# Mutating an antibody Fv against monooxygenase AacuP

The site on monooxygenase AacuP, from leotiomyceta, posed a mixed chemical problem. A binder had to cover a proline-containing loop and nearby hydrophobic side chains while accommodating exposed backbone and charges of both signs. All structures and effects on binding here were computed, not measured, and reflect how a structure prediction model judged the interface.

Target sequence: MPAPAATQTATLNKFIDGWKGWTPDGFLASWSDDCAQVTLPFSSGVPPRTRAITEKLFPKLMSILTNFQLTVHNVIHEPAESKAVIYAITTADSPFGPYKNEHACFVWFDESGESVNRIEEMFDGVFMKGFLPKLEAYIKGQEEA

Starting Fv: VH: QVQLQESGPGLVKPSETLSLTCTVSGFSLSWDWWHWVRQAPGKGLEWLGVINGREVKHYNTPFTSRLTISVDTSKNQFSLKLSSVTAADTAVYYCARLIDGYFDHWGQGTLVTVSS VL: EIVLTQSPDFQSVTPKEKVTITCRASQSTLIFFHWYQQKPDQSPKLLIKHEDELVSGIPSRFSGSGSGTDFTLTINSLEAEDAATYYCQQQLGAVTTFGQGTKLEIK

The two are predicted to dock like this:
């Protein structure tokens, strides 16, 4: 039995606002305790992240990607199936060049509709193939300093 | 509560195909990463490969020509086939779930002996 | 590919002693680095996840430390039941790697 559409919409807005706000607490505010994110395309090899690991990683990531902006271009919400898709573009600055990513972000609502309990995020695989090695090298260089 | 159980023949003849199934209960296969790991007697742990519920697969390089991992989501099972086995393939075979970079659930392991 | 090299391969230990086991990664693993204990005829058991986080139910005499490429598992006051083989493990992308193992035996 899906939760009311209005409840799901409030949660979806919290998810988008948290992403846009680019803080660890805000980003996770709509996640259930057992929520996890699957990264697409699967060929990227990026493993899924639970809430717990995201809490550990995102403060560092968010300190590296600054001047973050999210532009939402389309939202498709299917309340009867308790899911939505967000098409958006993100930009930021980084120490090793500009960041620009293009997303199709699939989210599922829990039984209450008050949290997101599943995320599948398709990012720009072409851009990220070039960007991820630079990010890893940057993080490695800081740990050695 | 996730539980994993390996099943299959404990004895396989040289040059034949080793075939194992892992049955998962208490959780759906659909988006987690499901691994096979083996351990030859007296030796260390050796990662074989992984599959997810969308049939994305990665195999450890030495096994790419002999290994097939498959999933059957309707039965909540994933499987291992290793072709052209030799005595070096004698090992305890584990199925395991990986999340957040570590294995949080393991099967009990099943010994497969390759012998004439 | 990441290679994990443990040291020592084998150590004979006395109860109550402090024991350290090291693992060196050929390249950085970020926080995706973990330690397991395996007793004979048992599946591996997770001890330490994400470099230094003790798993619920594991005795506090176990601790993990290190970052980047150099990691240490410490047993601060060895118990006889700690005689086992210990493995480090990491994940990079879809690939995972184990160290070769360190066997601890009671003197």
């Amino acid at each position: 039995m899906p939760a009311p559409a209005a409840t799901q919409t409030a949660t979806l807005n919290k998810f988008i606002d948290g992403w846009k706000g680019w803080t660890p607490d805000g980003f996770l505010a709509s996640w259930s305790d057992d929520c996890a994110q699957v990264t697409l395309p699967f060929s990227s090899g990026v493993p899924p992240r639970t809430r717990a690991i995201t809490e550990k990683l995102f403060p560092k990531l968010m300190s590296i990607l600054t001047n973050f902006q999210l532009t939402v271009h389309n939202v498709i919400h299917e309340p009867a199936e308790s899911k939505a898709v967000i098409y958006a573009i993100t930009t930021a600055d980084s120490p090793f060049g500009p960041y620009k990513n293009e997303h199709a972000c699939f989210v599922w609502f829990d039984e209450s509709g008050e949290s997101v309990n599943r995320i599948e995020e398709m990012f720009d695989g072409v851009f990220m193939k070039g960007f991820l090695p630079k990010l890893e090298a940057y993080i490695k260089g800081q740990e050695e300093a | 509560q996730v539980q994993l159980q390996e099943s299959g023949p404990g004895l396989v003849k040289p040059s034949e195909t080793l075939s194992l199934t892992c049955t998962v209960s208490g959780f759906s296969l659909s988006w987690d990463w499901w691994h096979w790991v083996r351990q030859a007697p007296g030796k260390g742990l050796e990662w074989l490969g992984v599959i997810n519920g969308r049939e994305v697969k990665h195999y450890n390089t030495p096994f790419t020509s002999r290994l097939t991992i498959s999933v059957d989501t309707s039965k909540n099972q994933f499987s291992l086939k290793l072709s052209s086995v030799t005595a070096a393939d004698t090992a305890v075979y584990y199925c395991a779930r990986l999340i957040d970079g570590y294995f949080d659930h393991w099967g009990q392991g099943t010994l497969v002996t390759v012998s004439s | 590919e990441i290679v994990l090299t443990q040291s020592p391969d084998f150590q004979s230990v006395t109860p109550k002693e402090k024991v350290t086991i090291t693992c060196r990664a050929s390249q950085s693993t970020l926080i995706f680095f973990h330690w397991y204990q395996q007793k004979p005829d048992q599946s591996p058991k997770l001890l330490i996840k994400h470099e230094d986080e003790l798993v619920s139910g594991i005795p506090s005499r176990f601790s993990g430390s290190g970052s980047g490429t150099d990691f240490t598992l410490t047993i601060n006051s060895l118990e006889a039941e700690d005689a086992a083989t210990y493995y480090c493990q990491q994940q990079l992308g879809a690939v995972t790697t184990f160290g070769q193992g360190t066997k601890l035996e009671i003197k």

H: and L: mark the binder's heavy and light chains, and target residues have no prefix. Numbering is sequential along each chain.

In the starting model, the heavy chain lay against V38, F42, P48 and T50. The light chain covered I53, K56 and L57 on one helix and reached I139 and E143 on another.

## L to G at position L:30

Predicted affinity fell sharply. L:L30 in CDR-L1 had rested against I139, and the glycine mutant could not be placed with confidence. Lost packing, a more flexible loop or both may have been responsible.

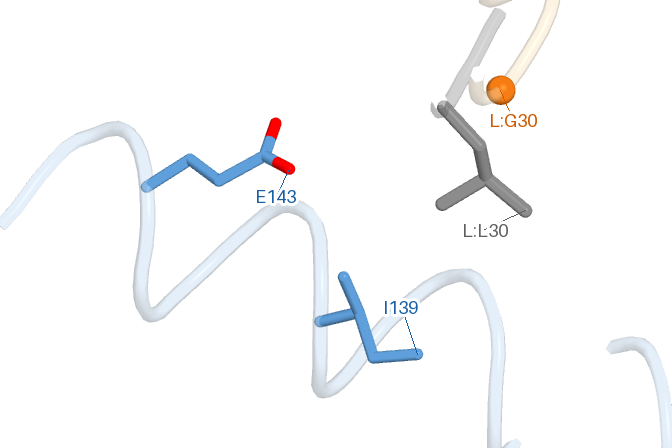
L to G at position L:30 near I139 and E143, with the old side chain gray, the new residue orange and target residues blue. Here and below, any dashes link polar atoms that lie close in one sampled model; some don't hold up in repeat predictions, and the text doesn't count them.

## W to R at position H:31

This mutation was predicted to be strongly deleterious. The CDR-H1 tryptophan had lain against V38 and R118, whereas arginine gave no reliable binding geometry. Trading a broad ring for a positive charge beside R118 plausibly cost packing and added repulsion.

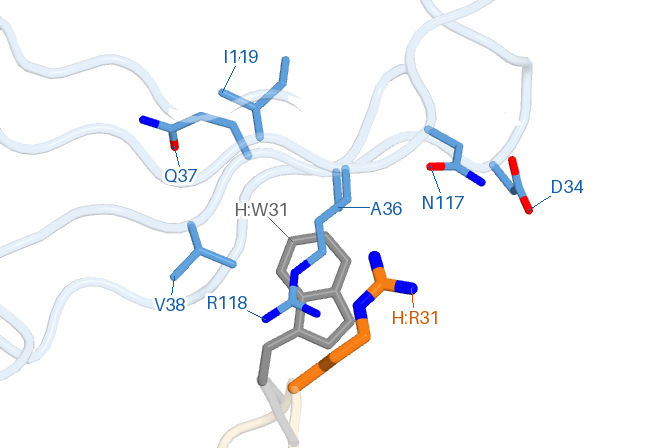
W to R at position H:31, with target residues including A36, V38 and R118.

## L to S at position L:30

The change was predicted to be neutral, and the parent sequence was kept. Serine gave up the I139 contact, L:S28 lost its hydrogen bond to E143, and L:I31 and L:F32 left I53. New interactions may have compensated: a backbone hydrogen bond between H:D100 and P48, L:F32 against P47, and a salt bridge from L:D52 to K56.

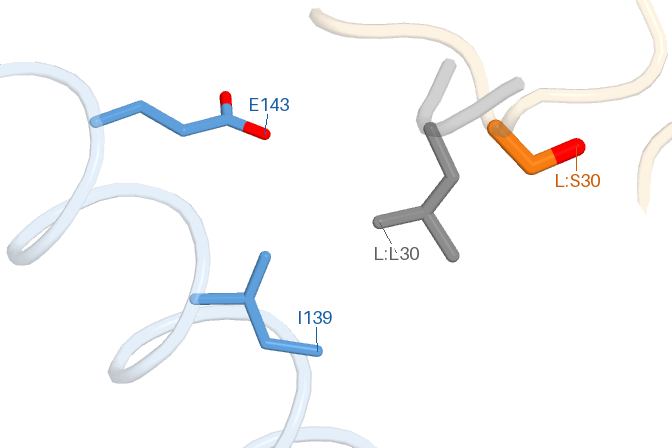
L to S at position L:30, beside I139 and E143.

## S to N at position H:30

Predicted binding was weaker. Neither residue made a persistent target contact from this CDR-H1 position, so the contacts did not explain the loss.

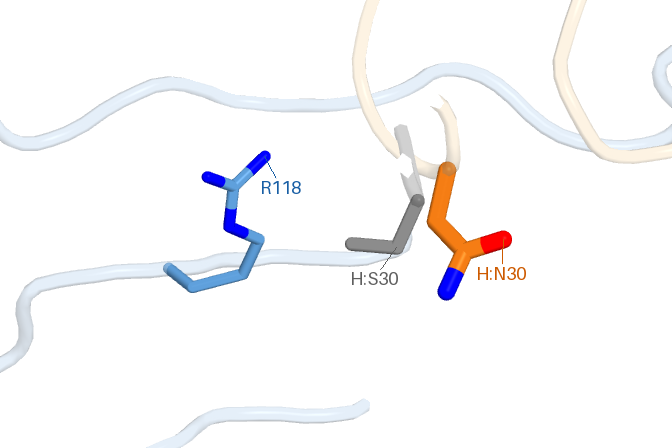
S to N at position H:30, shown with R118.

## W to N at position H:33

Predicted affinity was lower. H:W33 had packed against P48, and the mutant's placement was uncertain. Aromatic faces pair well with proline rings, and a small amide probably could not supply that surface.

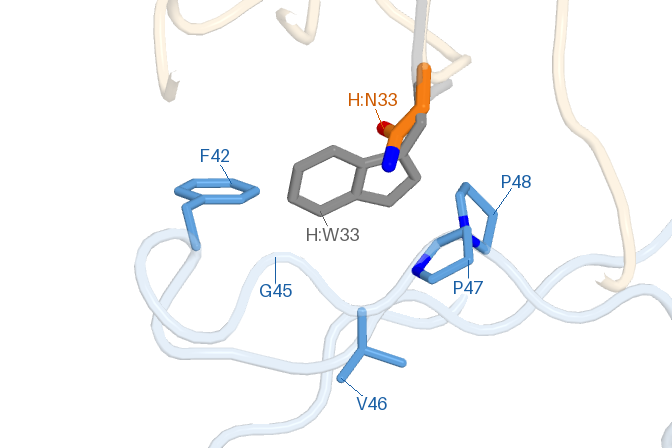
W to N at position H:33, with F42 and the loop from G45 to P48.

## I to L at position L:31

Predicted affinity rose, and this mutant became the parent sequence. Leucine touched I53, K56 and L57 just as isoleucine had, while L:S28 lost its hydrogen bond to E143. The contacts alone did not explain the gain, though moving the side-chain branch away from the backbone may have eased the fit against the helix.

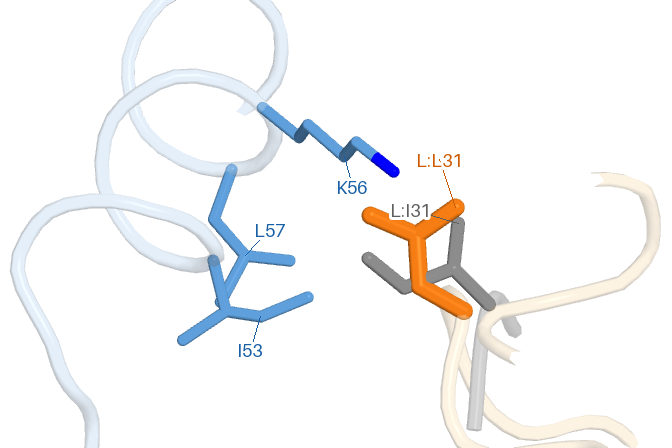
I to L at position L:31, with I53, K56 and L57.

## D to N at position H:100

This mutation was computed to be highly unfavorable. The CDR-H3 aspartate had hydrogen-bonded to both the backbone and side chain of T50 and packed against T50 and I53. With asparagine, no dependable complex emerged. The two residues are similar in size, which suggested that the carboxylate's charge or its paired acceptor oxygens mattered.

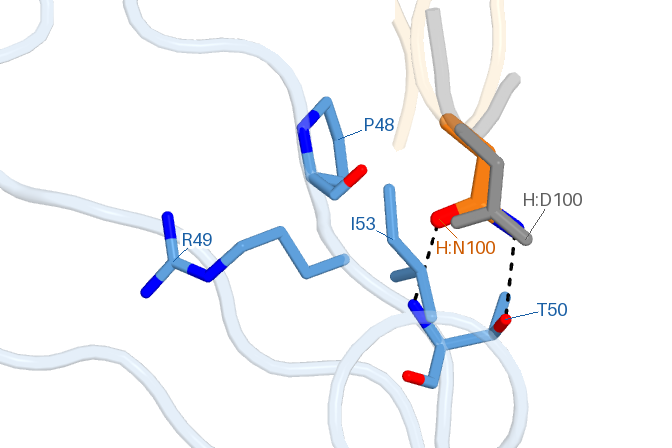
D to N at position H:100, with P48, R49, T50 and I53.

## L to V at positions L:30 and L:31

Predicted binding was much weaker. In the parent sequence, L:L30 reached L57, K60 and I139, while L:L31 covered I53, K56 and L57. The double mutant had no convincing placement. The shorter valines may have failed to reach the helices, but their separate effects were unknown.

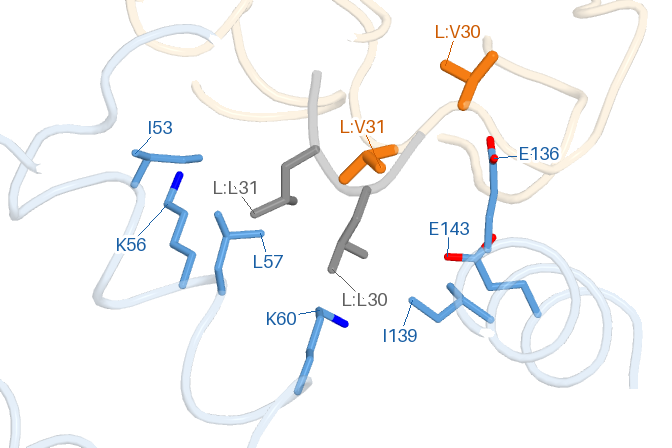
L to V at positions L:30 and L:31, overlaid on the earlier design's pose near I53, K56, L57, K60 and I139.

## H to F at position H:58 and G to Y at position L:93

The pair was predicted to be beneficial, and both mutations joined L:L31 in the parent sequence. H:H58 had only grazed F42, S43 and G45, whereas phenylalanine settled against G45. In CDR-L3, L:G93 had scarcely met the target loop, whereas tyrosine packed against G45, V46 and E136 and hydrogen-bonded to E136.

Elsewhere, H:W33 gained F42, L:F32 gained R49 and L:S28 recovered its bond to E143, while H:W33 and H:L98 lost P47. Fuller coverage around G45 probably helped, although neither mutation was tested alone.

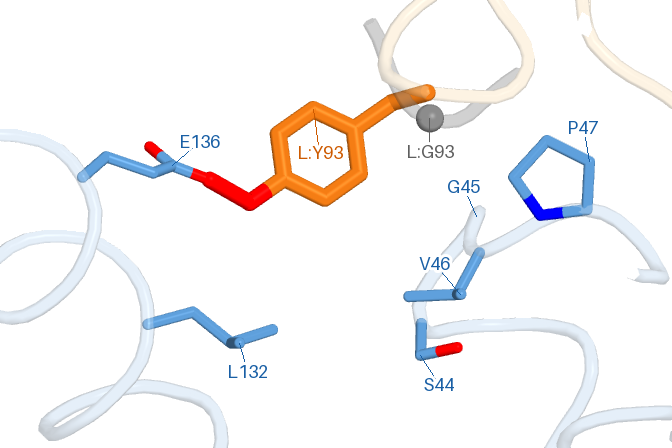
G to Y at position L:93, with target residues including G45, V46, L132 and E136.

## R to Y at position H:54

Predicted affinity was essentially unchanged, so the parent sequence kept arginine. Both side chains packed against F42 from CDR-H2. Tyrosine removed a salt bridge to E120 but also a positive charge close to R118, and these effects may have cancelled.

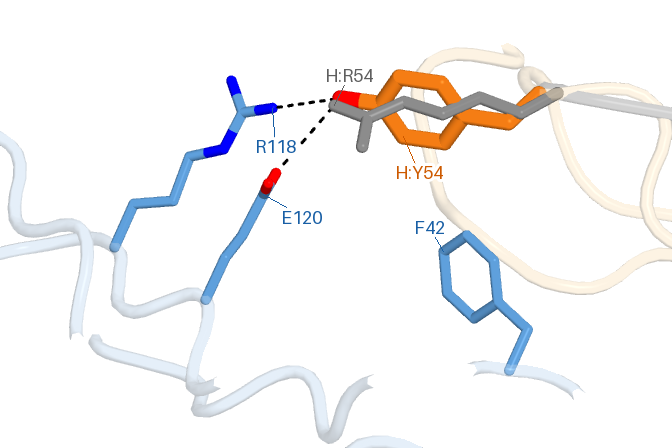
R to Y at position H:54, with F42, R118 and E120.

## R to Y at position H:54 and G to T at position H:101

Predicted affinity fell steeply. H:Y54 again kept only the F42 contact. H:G101 had just brushed R49, whereas threonine pressed against P47, and L:Y93 lost V46. Because the H:54 mutation alone had been neutral, suspicion fell on threonine, which may have crowded the interface or restricted the CDR-H3 backbone.

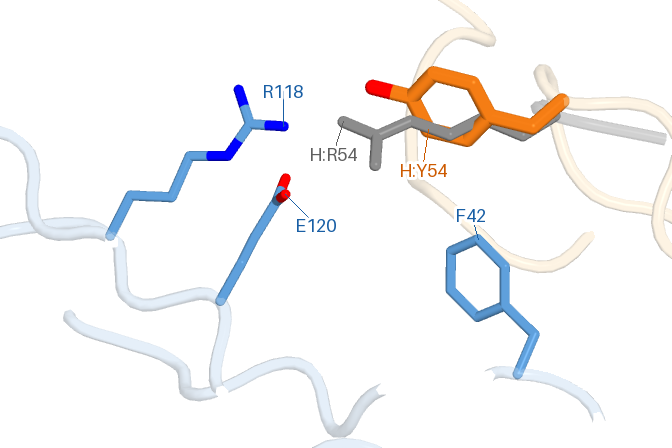
R to Y at position H:54 in the double mutant, with F42, R118 and E120.

## Q to L at position L:91

This mutant's predicted affinity was far lower. Leucine retained glutamine's contact with P47, but L:F32 shifted from R49 and L57 to P47, and the bond from L:S28 to E143 disappeared. The polar glutamine may have helped position the neighboring CDR-L1.

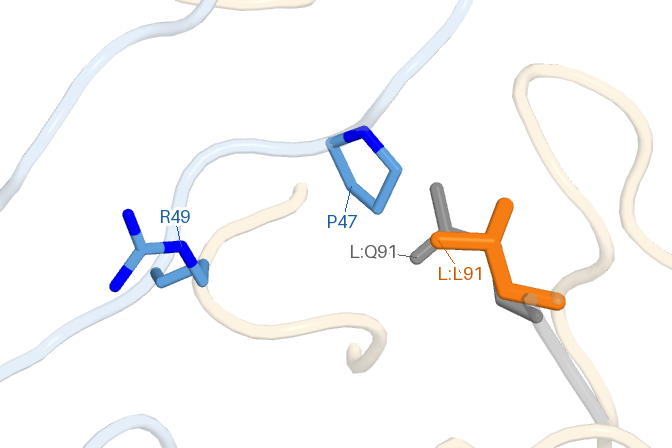
Q to L at position L:91, beside P47 and R49.

## S to N at position H:30 and Y to F at position L:93

The combination was computed to be unfavorable. Position H:30 still made no lasting contact. L:F93 kept its packing with V46 and E136 and reached L132, but lost G45 and the hydrogen bond to E136, while H:W33 regained P47. The missing hydroxyl may have mattered, but the H:30 mutation had already weakened predicted binding by itself in the starting design.

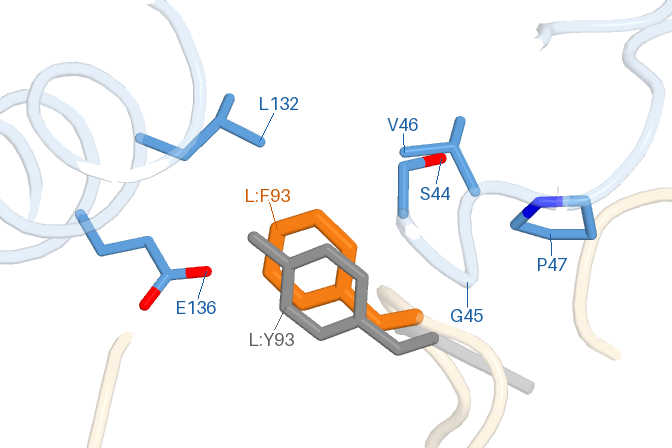
Y to F at position L:93, with target residues including G45, V46, L132 and E136.

## R to H at position H:54 and D to W at position H:100

Together these were predicted to be severely deleterious. Histidine kept F42 but lost the E120 salt bridge and the charge conflict with R118. Tryptophan spread over A36, P48, R49 and T50 without aspartate's hydrogen bonds. H:W33 lost P48, H:I99 lost T50 and L:S28 lost E143, although the light chain gained contacts with P47 and K56. Bulk seemed a poor substitute for the bonds to T50, but the histidine's share remained unresolved.

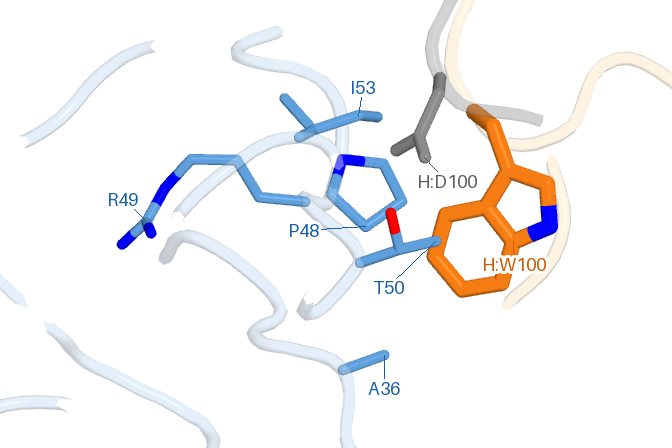
D to W at position H:100, with A36, P48, R49 and T50.

## L to S at position L:30 in the updated parent sequence

Predicted binding was far weaker. Leucine now spanned L57 and I139, and serine held neither. L:F32 also lost R49 and L57, and L:S28 lost E143, while H:W33 gained P47. The same mutation had been neutral at the start, so the intervening changes apparently made the interface more reliant on this leucine.

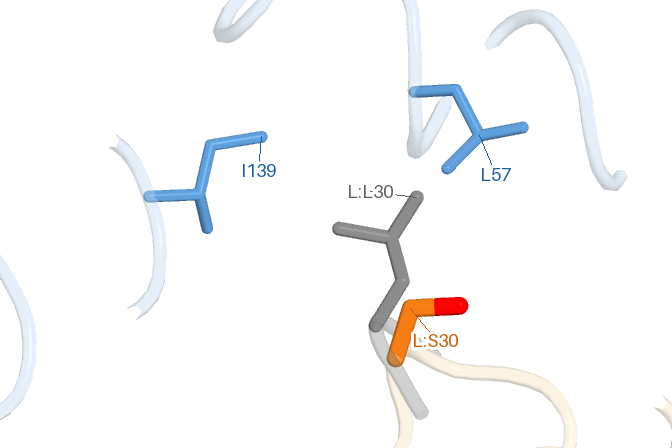
L to S at position L:30, beside L57 and I139.

## L to N at position L:30

Predicted affinity fell by a large margin. Asparagine only skimmed L57 and I139, where leucine had packed. Although similar in shape, its polar amide was probably a poor match for these hydrocarbon side chains.

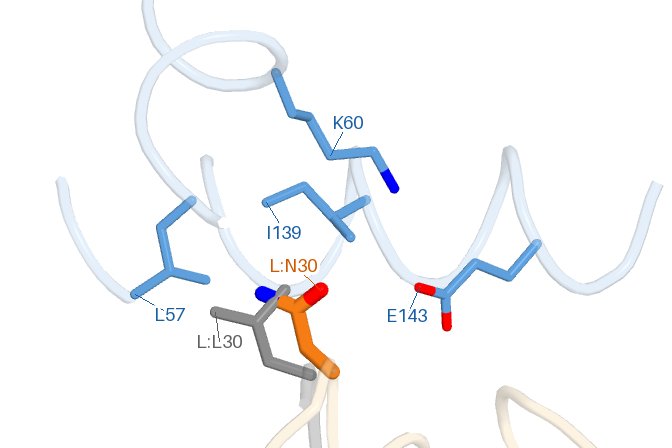
L to N at position L:30, with L57, K60, I139 and E143.

## The resulting design

The best design carried I to L at position L:31, H to F at position H:58 and G to Y at position L:93. Its predicted affinity was far higher than that of the starting Fv, and its interface was modelled with confidence.

Final Fv: VH: QVQLQESGPGLVKPSETLSLTCTVSGFSLSWDWWHWVRQAPGKGLEWLGVINGREVKFYNTPFTSRLTISVDTSKNQFSLKLSSVTAADTAVYYCARLIDGYFDHWGQGTLVTVSS VL: EIVLTQSPDFQSVTPKEKVTITCRASQSTLLFFHWYQQKPDQSPKLLIKHEDELVSGIPSRFSGSGSGTDFTLTINSLEAEDAATYYCQQQLYAVTTFGQGTKLEIK

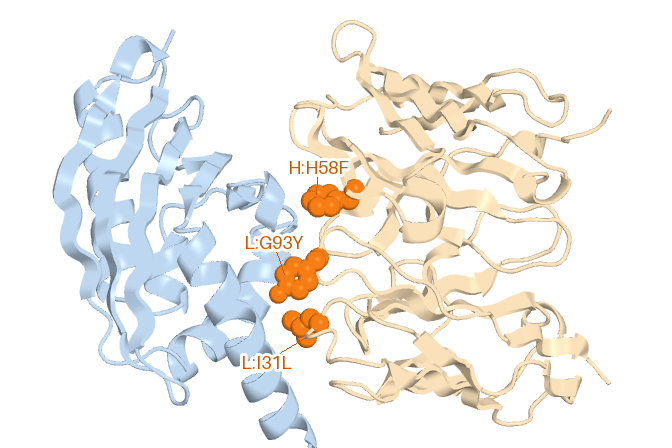
The whole final complex, with the target pale blue, the binder pale orange and the side chains that differ from the start as orange spheres.

## What the predictions favored

Against the helical surface of I53, K56, L57 and I139, the predictions favored leucines at L:30 and L:31. Around G45 they favored phenylalanine at H:58 together with tyrosine at L:93, whose hydroxyl could reach E136. The heavy chain was best served by tryptophans at H:31 and H:33, covering V38 and P48, and by aspartate at H:100, accepting hydrogen bonds from T50. Position H:54 tolerated arginine or tyrosine against F42.

The predictions argued against replacing those tryptophans with polar residues, removing the H:100 carboxylate, shortening both leucines, or putting a small or polar residue at L:30 in the improved interface. They also favored keeping H:S30, L:Q91 and probably H:G101, where substitutions lowered predicted affinity even though the mutated residue itself gave up no firm target contact.